Antibody Fv variants against a Capnocytophaga plasmid stabilisation system protein

The target is a plasmid stabilisation system protein from Capnocytophaga.

Target sequence: MKVKWTQEAERNYNDTLDYWDERNGSFSYSDKITKALIDLEKEISIDPYALSYYNKDLNIYRRTILKGKFLVYYKVDKEKNIIEIRHFRSSKQKPLF

Starting Fv, with VH and VL each numbered sequentially: VH: QVQLVQSGAEVKKPGSSVKVSCKASGGTFSDLNISWVRQAPGQGLEYLGWINADQGKVKYNEKFKGRVTITADKSTSTAYMELSSLRSEDTAVYYCARGGDFLDPEGRGLAYWGQGTMVTVSS VL: DVVMTQSPLSLPVTLGQPASISCRSSQSVLYGENRNMLYWFQQRPGQSPRRLIYKASNRVSGVPDRFSGSGSGTDFTLKISRVEAEDVGVYYCMQTLQIPRTFGQGTKLEIK

Predicted structure:
């Protein structure tokens, strides 16, 4: 399935990278986040349901990266063959669920 | 809301030192992370250095060849920039700046700037 | 040090007309495949600098949508689609890939 990002999710992701780059004075941790996210995109593109948590009320799936430090929320549109990443959050933020 | 308040203007003689303070307040900071930038009269911006007190990291612009010392006091949320061996060329407005906390959606880059501290070096 | 070169250094513009400011770096400021470590700032007369654009093209919240950034690698552009009187000031690009962070010389935008 094809993976797409909403503008909000892209902003969440970029803001997270900028925060850690500025805080650490280096790109090493933001690179770790990016690599984990690329690997997650590959996994969900093949099987979006495996290892996910689902919220029926929101109709949204959740996966985590880096041992639960970041939360990736996505919707699955089987008819369009699209996975849409809707939110990217740190565990420091209030989760959707 | 994040605010950066700097110490007042200073007049210094060549060869002396100046120490400018920058107190961060407002918001919920997870760290003390401050950049220092200066602007000579009628001229552009020049980056001096940066500190993250929580990580014990400091990075300097080598142009100043050890004349700049950046420190911080986490208990007062205050960063300091000390410039030694002052020259007339060091006459400038000195700014502190920082990004926002993780939860601040407007805090990217050098989002928050102090009011500036005029340092005049004259004989 | 990475040298940031802006052009023009002085930019007189008629109200309501577009403005374009170029920033060129002596080395690429692209980190990885798509992370351009370049910022744009505005400094109005008598004020501290204010961010406009982060990572080349991302407009900061509260910045009017007449401001846009573009470019990659070594060549970057800040555009104002319709200049307003409040846009008077000096505009700076800054790179954050290499230490020290460095600014362009500034572009002074004036109303004709």
């Amino acid at each position: 399935m094809k993976v797409k990002w909403t503008q909000e999710a892209e902003r969440n992701y970029n803001d997270t990278l900028d925060y850690w780059d500025e805080r650490n004075g280096s790109f090493s941790y933001s690179d770790k986040i990016t690599k984990a996210l690329i690997d997650l995109e590959k996994e969900i593109s093949i099987d979006p349901y495996a290892l996910s948590y689902y919220n029926k009320d929101l109709n949204i799936y959740r996966r985590t990266i880096l041992k639960g430090k970041f939360l990736v929320y996505y919707k699955v549109d089987k008819e369009k063959n699209i996975i849409e990443i809707r939110h990217f959050r740190s565990s420091k933020q209030k989760p959707l669920f | 809301q994040v605010q950066l308040v700097q110490s007042g203007a200073e007049v210094k003689k060549p060869g002396s030192s100046v120490k400018v303070s920058c107190k961060a307040s407002g918001g919920t900071f997870s760290d003390l992370n401050i950049s220092w930038v200066r602007q000579a009269p009628g001229q552009g911006l020049e980056y001096l250095g940066w500190i993250n007190a929580d990580q014990g990291k400091v990075k300097y612009n080598e142009k100043f060849k050890g004349r700049v010392t950046i420190t911080a006091d986490k208990s007062t949320s205050t960063a300091y920039m000390e410039l030694s061996s002052l020259r007339s060329e060091d006459t400038a407005v000195y700014y502190c700046a920082r990004g926002g906390d993780f939860l601040d959606p407007e805090g990217r880059g050098l989002a928050y700037w102090g009011q500036g501290t005029m340092v005049t070096v004259s004989s | 040090d990475v040298v940031m070169t802006q052009s023009p250094l002085s930019l007189p513009v008629t109200l309501g007309q577009p403005a374009s400011i170029s920033c060129r770096s002596s080395q690429s400021v692209l980190y990885g495949e798509n992370r351009n470590m370049l910022y744009w700032f505005q400094q109005r007369p008598g004020q501290s600098p204010r961010r406009l654009i982060y990572k080349a093209s991302n407009r900061v919240s509260g910045v009017p949508d007449r401001f846009s950034g573009s470019g990659s690698g070594t060549d970057f552009t800040l555009k104002i689609s319709r200049v307003e009187a409040e846009d008077v000031g000096v505009y700076y690009c800054m790179q954050t890939l290499q230490i020290p962070r460095t600014f362009g010389q500034g572009t002074k935008l004036e109303i004709k």

All structures and binding effects here are model predictions, so experiments might show something different.

1. VL Y31W, in CDR-L1, is predicted to impair binding relative to the starting design. Neither Fv can be placed on the target with confidence, so there are no reliable contacts to explain why the larger ring fares worse. The starting design remains the parent, the best design so far and the basis for the next mutant.

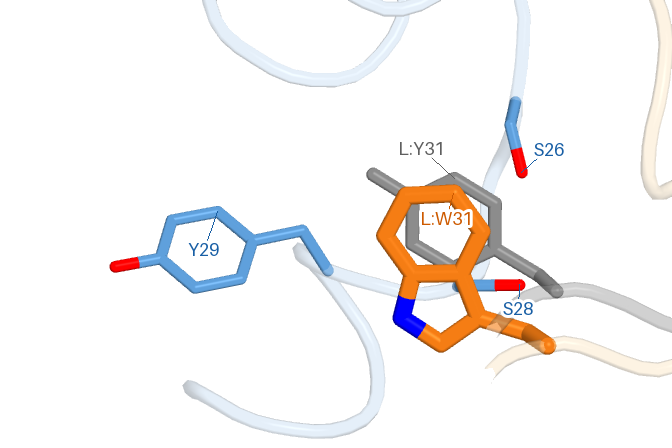
VL Y31W near target S26, S28 and Y29, with the old binder laid onto the new pose, the old side chain gray, the new one orange and target residues blue. Here and below, any dashes link polar atoms that lie close in one sampled model; the text counts only contacts that most of the models share.

2. With VL Y31R, the complex is predicted to be far tighter than with the parent. The Fv now takes up a well-defined position, in which the arginine lies against target F27 and forms a salt bridge with target D31. Tyrosine and tryptophan offer a flat surface but no charge, so the ion pair is plausibly what helps settle the loop. This mutant becomes the parent.

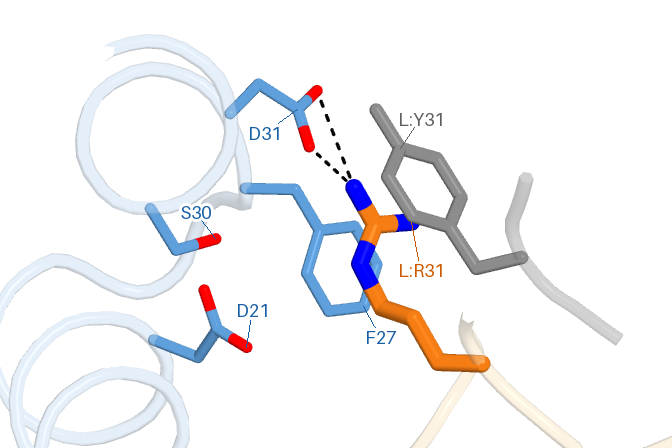
VL Y31R with target D21, F27, S30 and D31.

3. The short version for VL R35V: much worse predicted binding. In the parent, this CDR-L1 arginine runs along target N14 and L17 and pairs with target D18 and D21, all on one helix. Valine has neither the reach nor the charge to do that, and the mutant has no dependable binding mode. The arginine stays.

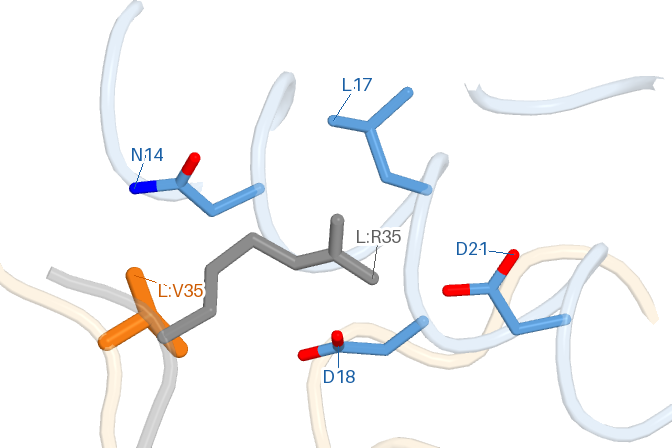
VL R35V laid onto the parent's pose, with target N14, L17, D18 and D21.

4. VH R108M, in CDR-H3, is worth a look because it weakens predicted binding. The arginine rests on target D15, D18, Y19 and E22 and makes a salt bridge with D15, whereas methionine touches only D18 and E22. Elsewhere, VL R31 gains contacts with target D21 and S30, but VH F102 leaves target T16 and VL N34 loses its hydrogen bond to target N14. A long neutral chain seems a poor substitute on so acidic a patch, and the parent stands.

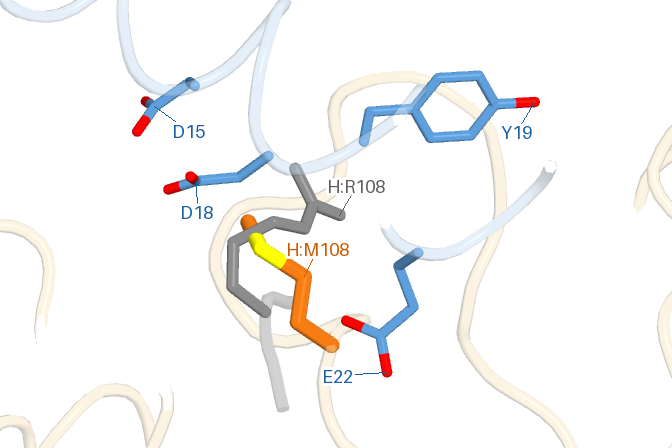
VH R108M with target D15, D18, Y19 and E22.

5. The complex bearing VH R108S is expected to be looser than the parent's. Serine reaches only target D18, and the contacts of VH F102 with target T16 and VL N34 with target N14 disappear again. VL K55 now packs against target D18, apparently without making up the loss. A small polar residue and a long hydrophobic one both fall short, which points to the missing charge, and the arginine is kept.

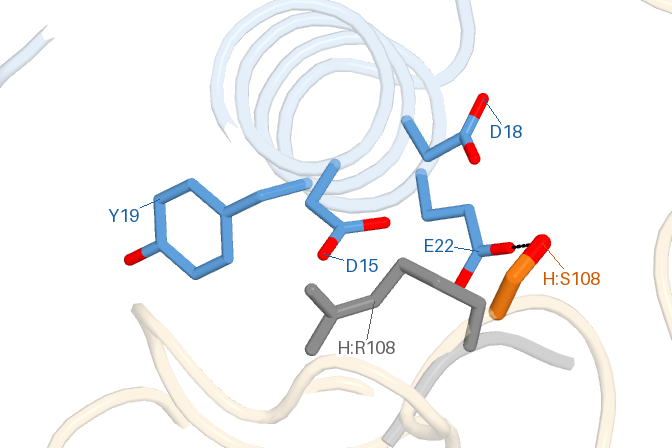
VH R108S with target D15, D18, Y19 and E22.

6. In short, VL R101Y is predicted to give better binding. This CDR-L3 position only grazes target E22, whether it holds arginine or tyrosine, and the salt bridge from VH R108 to target D15 is actually lost. The contacts do not explain the gain. The tyrosine is carried forward with VL R31 in the new parent.

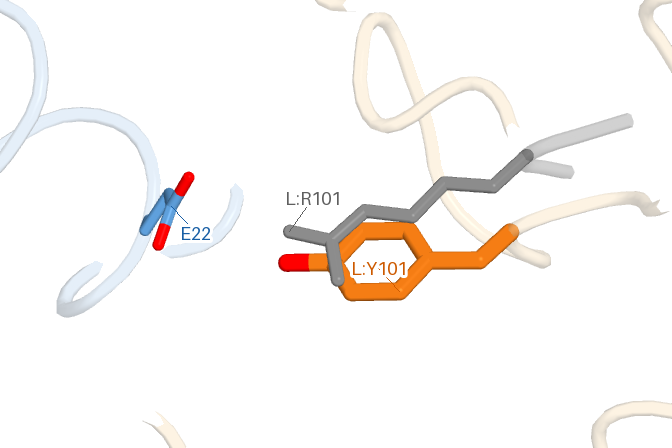
VL R101Y beside target E22.

7. VL R35N is expected to impair binding severely. Asparagine can form hydrogen bonds, but it is short and neutral, so it cannot reproduce the arginine's salt bridges with target D18 and D21. As with valine, the Fv no longer docks convincingly, suggesting that polarity alone is not enough here. The parent is unchanged.

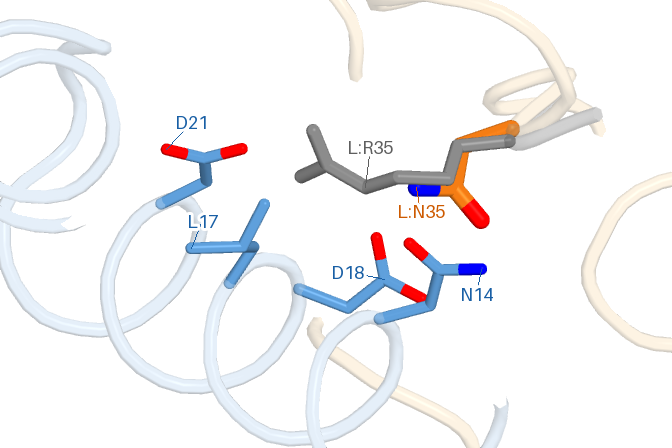
VL R35N laid onto the parent's pose, with target N14, L17, D18 and D21.

8. With VH R108E, the modelled complex is far looser than with the parent. In the current parent the arginine lies against target D18, Y19 and E22, and its salt bridge is with E22. Glutamate would bring a negative charge among those carboxylates, and the mutant cannot be placed reliably. Repulsion would explain why reversing the charge appears to cost more than removing it. The mutation is dropped.

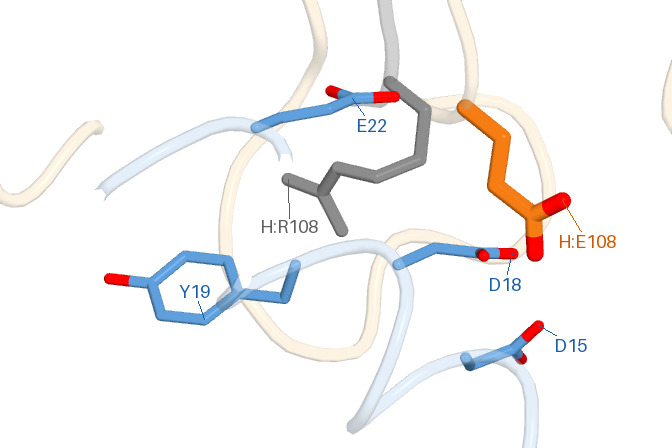
VH R108E with target D15, D18, Y19 and E22.

9. The short version for VL R35Q: binding is predicted to be much weaker. Glutamine still touches target N14, but gives up the packing against target L17 and the salt bridges with target D18 and D21. VL R31 picks up target D21 and S30, while VL Y39 loses its hydrogen bond to target E22. Even with a neighbour covering one of the aspartates, a neutral side chain seems inadequate, so the parent keeps its arginine.

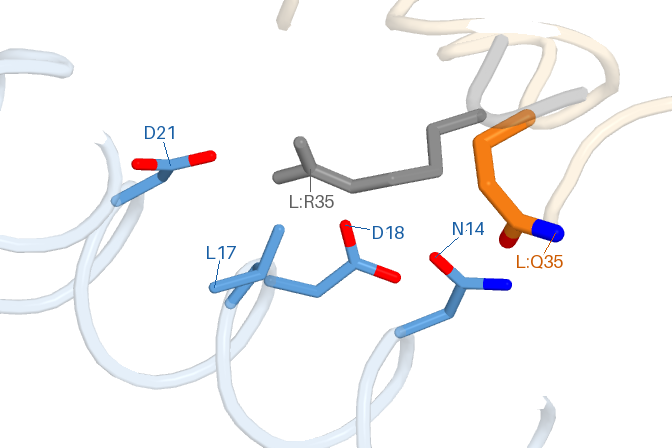
VL R35Q with target N14, L17, D18 and D21.

10. VL K55H, in CDR-L2, deserves a look because it reduces predicted binding. Lysine forms salt bridges with target D15 and D18, whereas histidine only packs against D18 and hydrogen bonds to it. VH R108 also loses its packing against target E22, VL Y39 its hydrogen bond to that residue, and VH F102 its contact with target K92. Histidine is mostly uncharged at neutral pH, which probably makes it a poorer partner for the aspartates. The lysine stays.

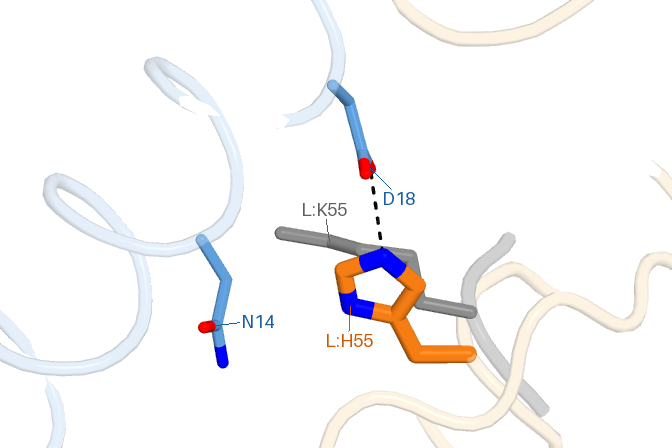
VL K55H with target N14 and D18, the old binder laid onto the new pose.

11. The complex bearing VL R35K is predicted to be looser than the parent's. Lysine keeps the contact with target N14 and the salt bridge with target D18, but misses target L17 and D21. VL R31 again takes up target D21 and S30, while VL Y39 loses its bond to target E22 and VL K55 its bridge to target D15. The penalty is smaller than with valine, asparagine or glutamine, so charge probably does much of the work, with arginine's longer reach and broad guanidinium group adding the rest. The parent is retained.

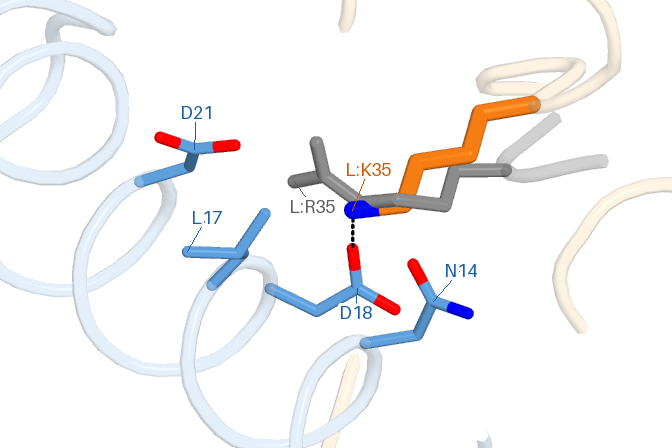
VL R35K with target N14, L17, D18 and D21.

12. In brief, VH F102L makes no real difference to computed binding. The CDR-H3 phenylalanine covers target T16, Y19, S90, K92 and Q93, while leucine keeps only T16 and Y19. This suggests that hydrophobic contact with the helix is sufficient, and that the ring's outer contacts add little. With nothing gained, the phenylalanine stays.

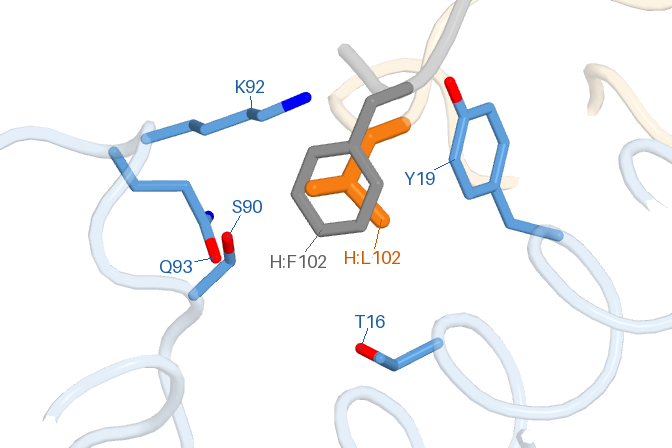
VH F102L with target T16, Y19, S90, K92 and Q93.

13. VH D31V, in CDR-H1, leaves predicted binding about where it was. The aspartate hydrogen bonds to target Y19 and pairs with target R23. Valine simply packs against that arginine, and VH F102 loses contact with target K92. The new packing may offset the lost polar bonds, or those bonds may barely repay the cost of stripping water from a carboxylate. The mutation is not carried forward.

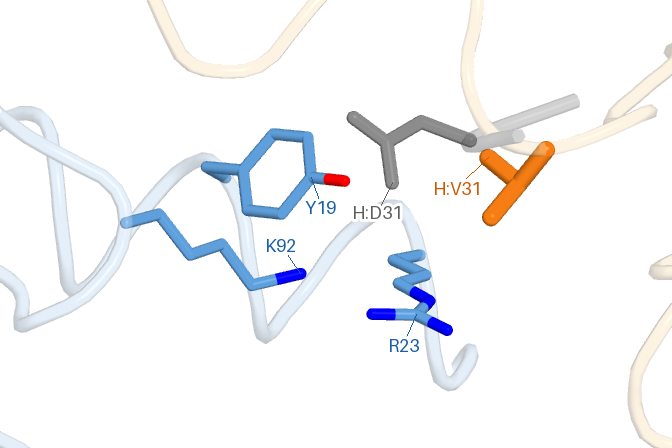
VH D31V with target Y19, R23 and K92.

14. With VL M37K, the complex is expected to be tighter than with the parent. The CDR-L1 methionine only brushes target D18 and D21, whereas lysine forms salt bridges with them and packs against D21. VH R108 also regains its bridge to target D15, though VH F102 leaves target K92. Lysine is of similar length to methionine, so the gain plausibly comes from putting a positive charge where the aspartates are already within reach. This mutant becomes the parent.

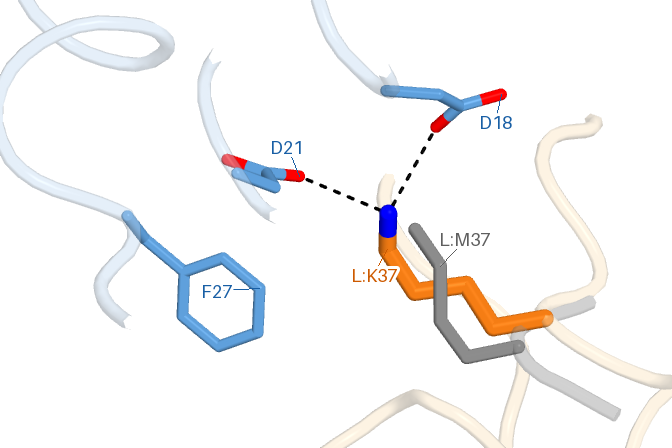
VL M37K with target D18, D21 and F27.

15. The short version for VH Q55N: little or no predicted change in binding. The CDR-H2 glutamine hydrogen bonds to target N24, while the shorter asparagine makes no lasting contact. Nearby, VH D31 trades its salt bridge with target R23 for backbone hydrogen bonds to target Y19 and R23, VH N33 bonds to the backbone of target E22, and VH W50 comes off target G25. These gains and losses may roughly cancel, and the parent stands.

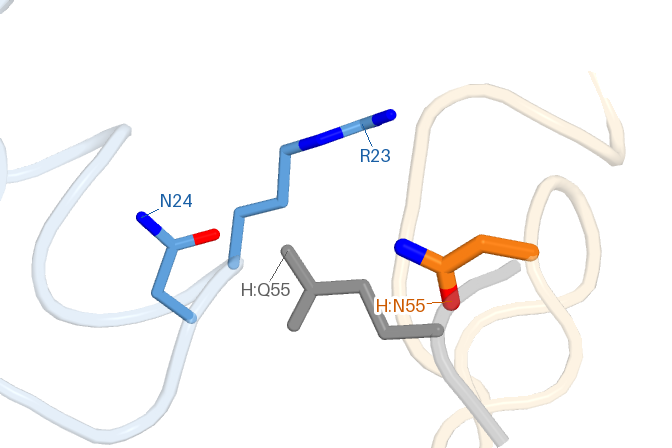
VH Q55N with target R23 and N24.

16. VL N34D, in CDR-L1, is not expected to move binding appreciably. Asparagine hydrogen bonds to target E10 and N14. Aspartate keeps the bond to target N14 but puts a negative charge close to target E10. That seems to be tolerated, perhaps because solvent or nearby basic residues soften the repulsion. The asparagine is kept.

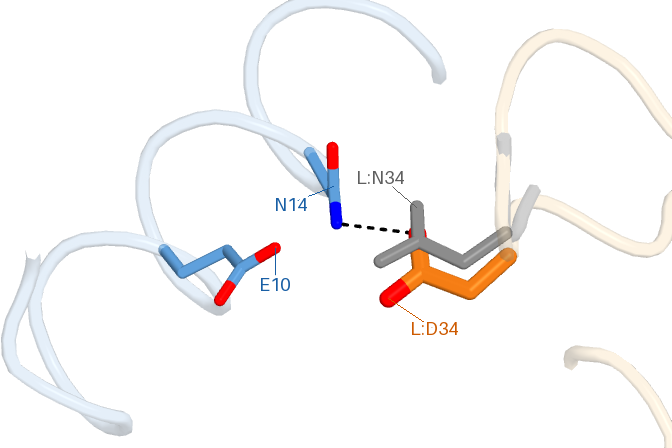
VL N34D with target E10 and N14.

The best design overall is mutant 14, which carries VL Y31R, VL M37K and VL R101Y with VH unchanged. It is predicted to bind far better than the starting Fv, and its interface is modelled with confidence.

Final sequence: VH: QVQLVQSGAEVKKPGSSVKVSCKASGGTFSDLNISWVRQAPGQGLEYLGWINADQGKVKYNEKFKGRVTITADKSTSTAYMELSSLRSEDTAVYYCARGGDFLDPEGRGLAYWGQGTMVTVSS VL: DVVMTQSPLSLPVTLGQPASISCRSSQSVLRGENRNKLYWFQQRPGQSPRRLIYKASNRVSGVPDRFSGSGSGTDFTLKISRVEAEDVGVYYCMQTLQIPYTFGQGTKLEIK

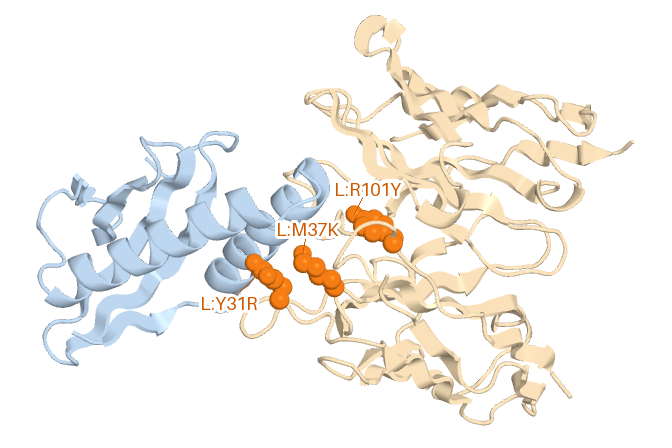
The whole final complex, with the target pale blue, the binder pale orange and the side chains that differ from the start as orange spheres.

Above all, the predictions favor long, positively charged side chains facing the acidic helical surface formed by target D15, D18, D21 and E22. Arginine is preferred at VL 35, where even lysine falls short, and at VH 108. Lysine suits VL 37 and VL 55. At VL 31, arginine combines packing against target F27 with a salt bridge to target D31, and ranks far above the aromatic residues tried. Positive charge is not favored everywhere, however, since tyrosine outranks arginine at VL 101 for reasons the contacts leave open.

The models are more tolerant at VH 31 and VH 55, around target R23 and N24, and at VL 34, while leucine serves about as well as phenylalanine at VH 102, though each of these rests on a single substitution. What they disfavor is losing the basic residues along the acidic helix, most of all through a neutral side chain at VL 35 or a negative one at VH 108.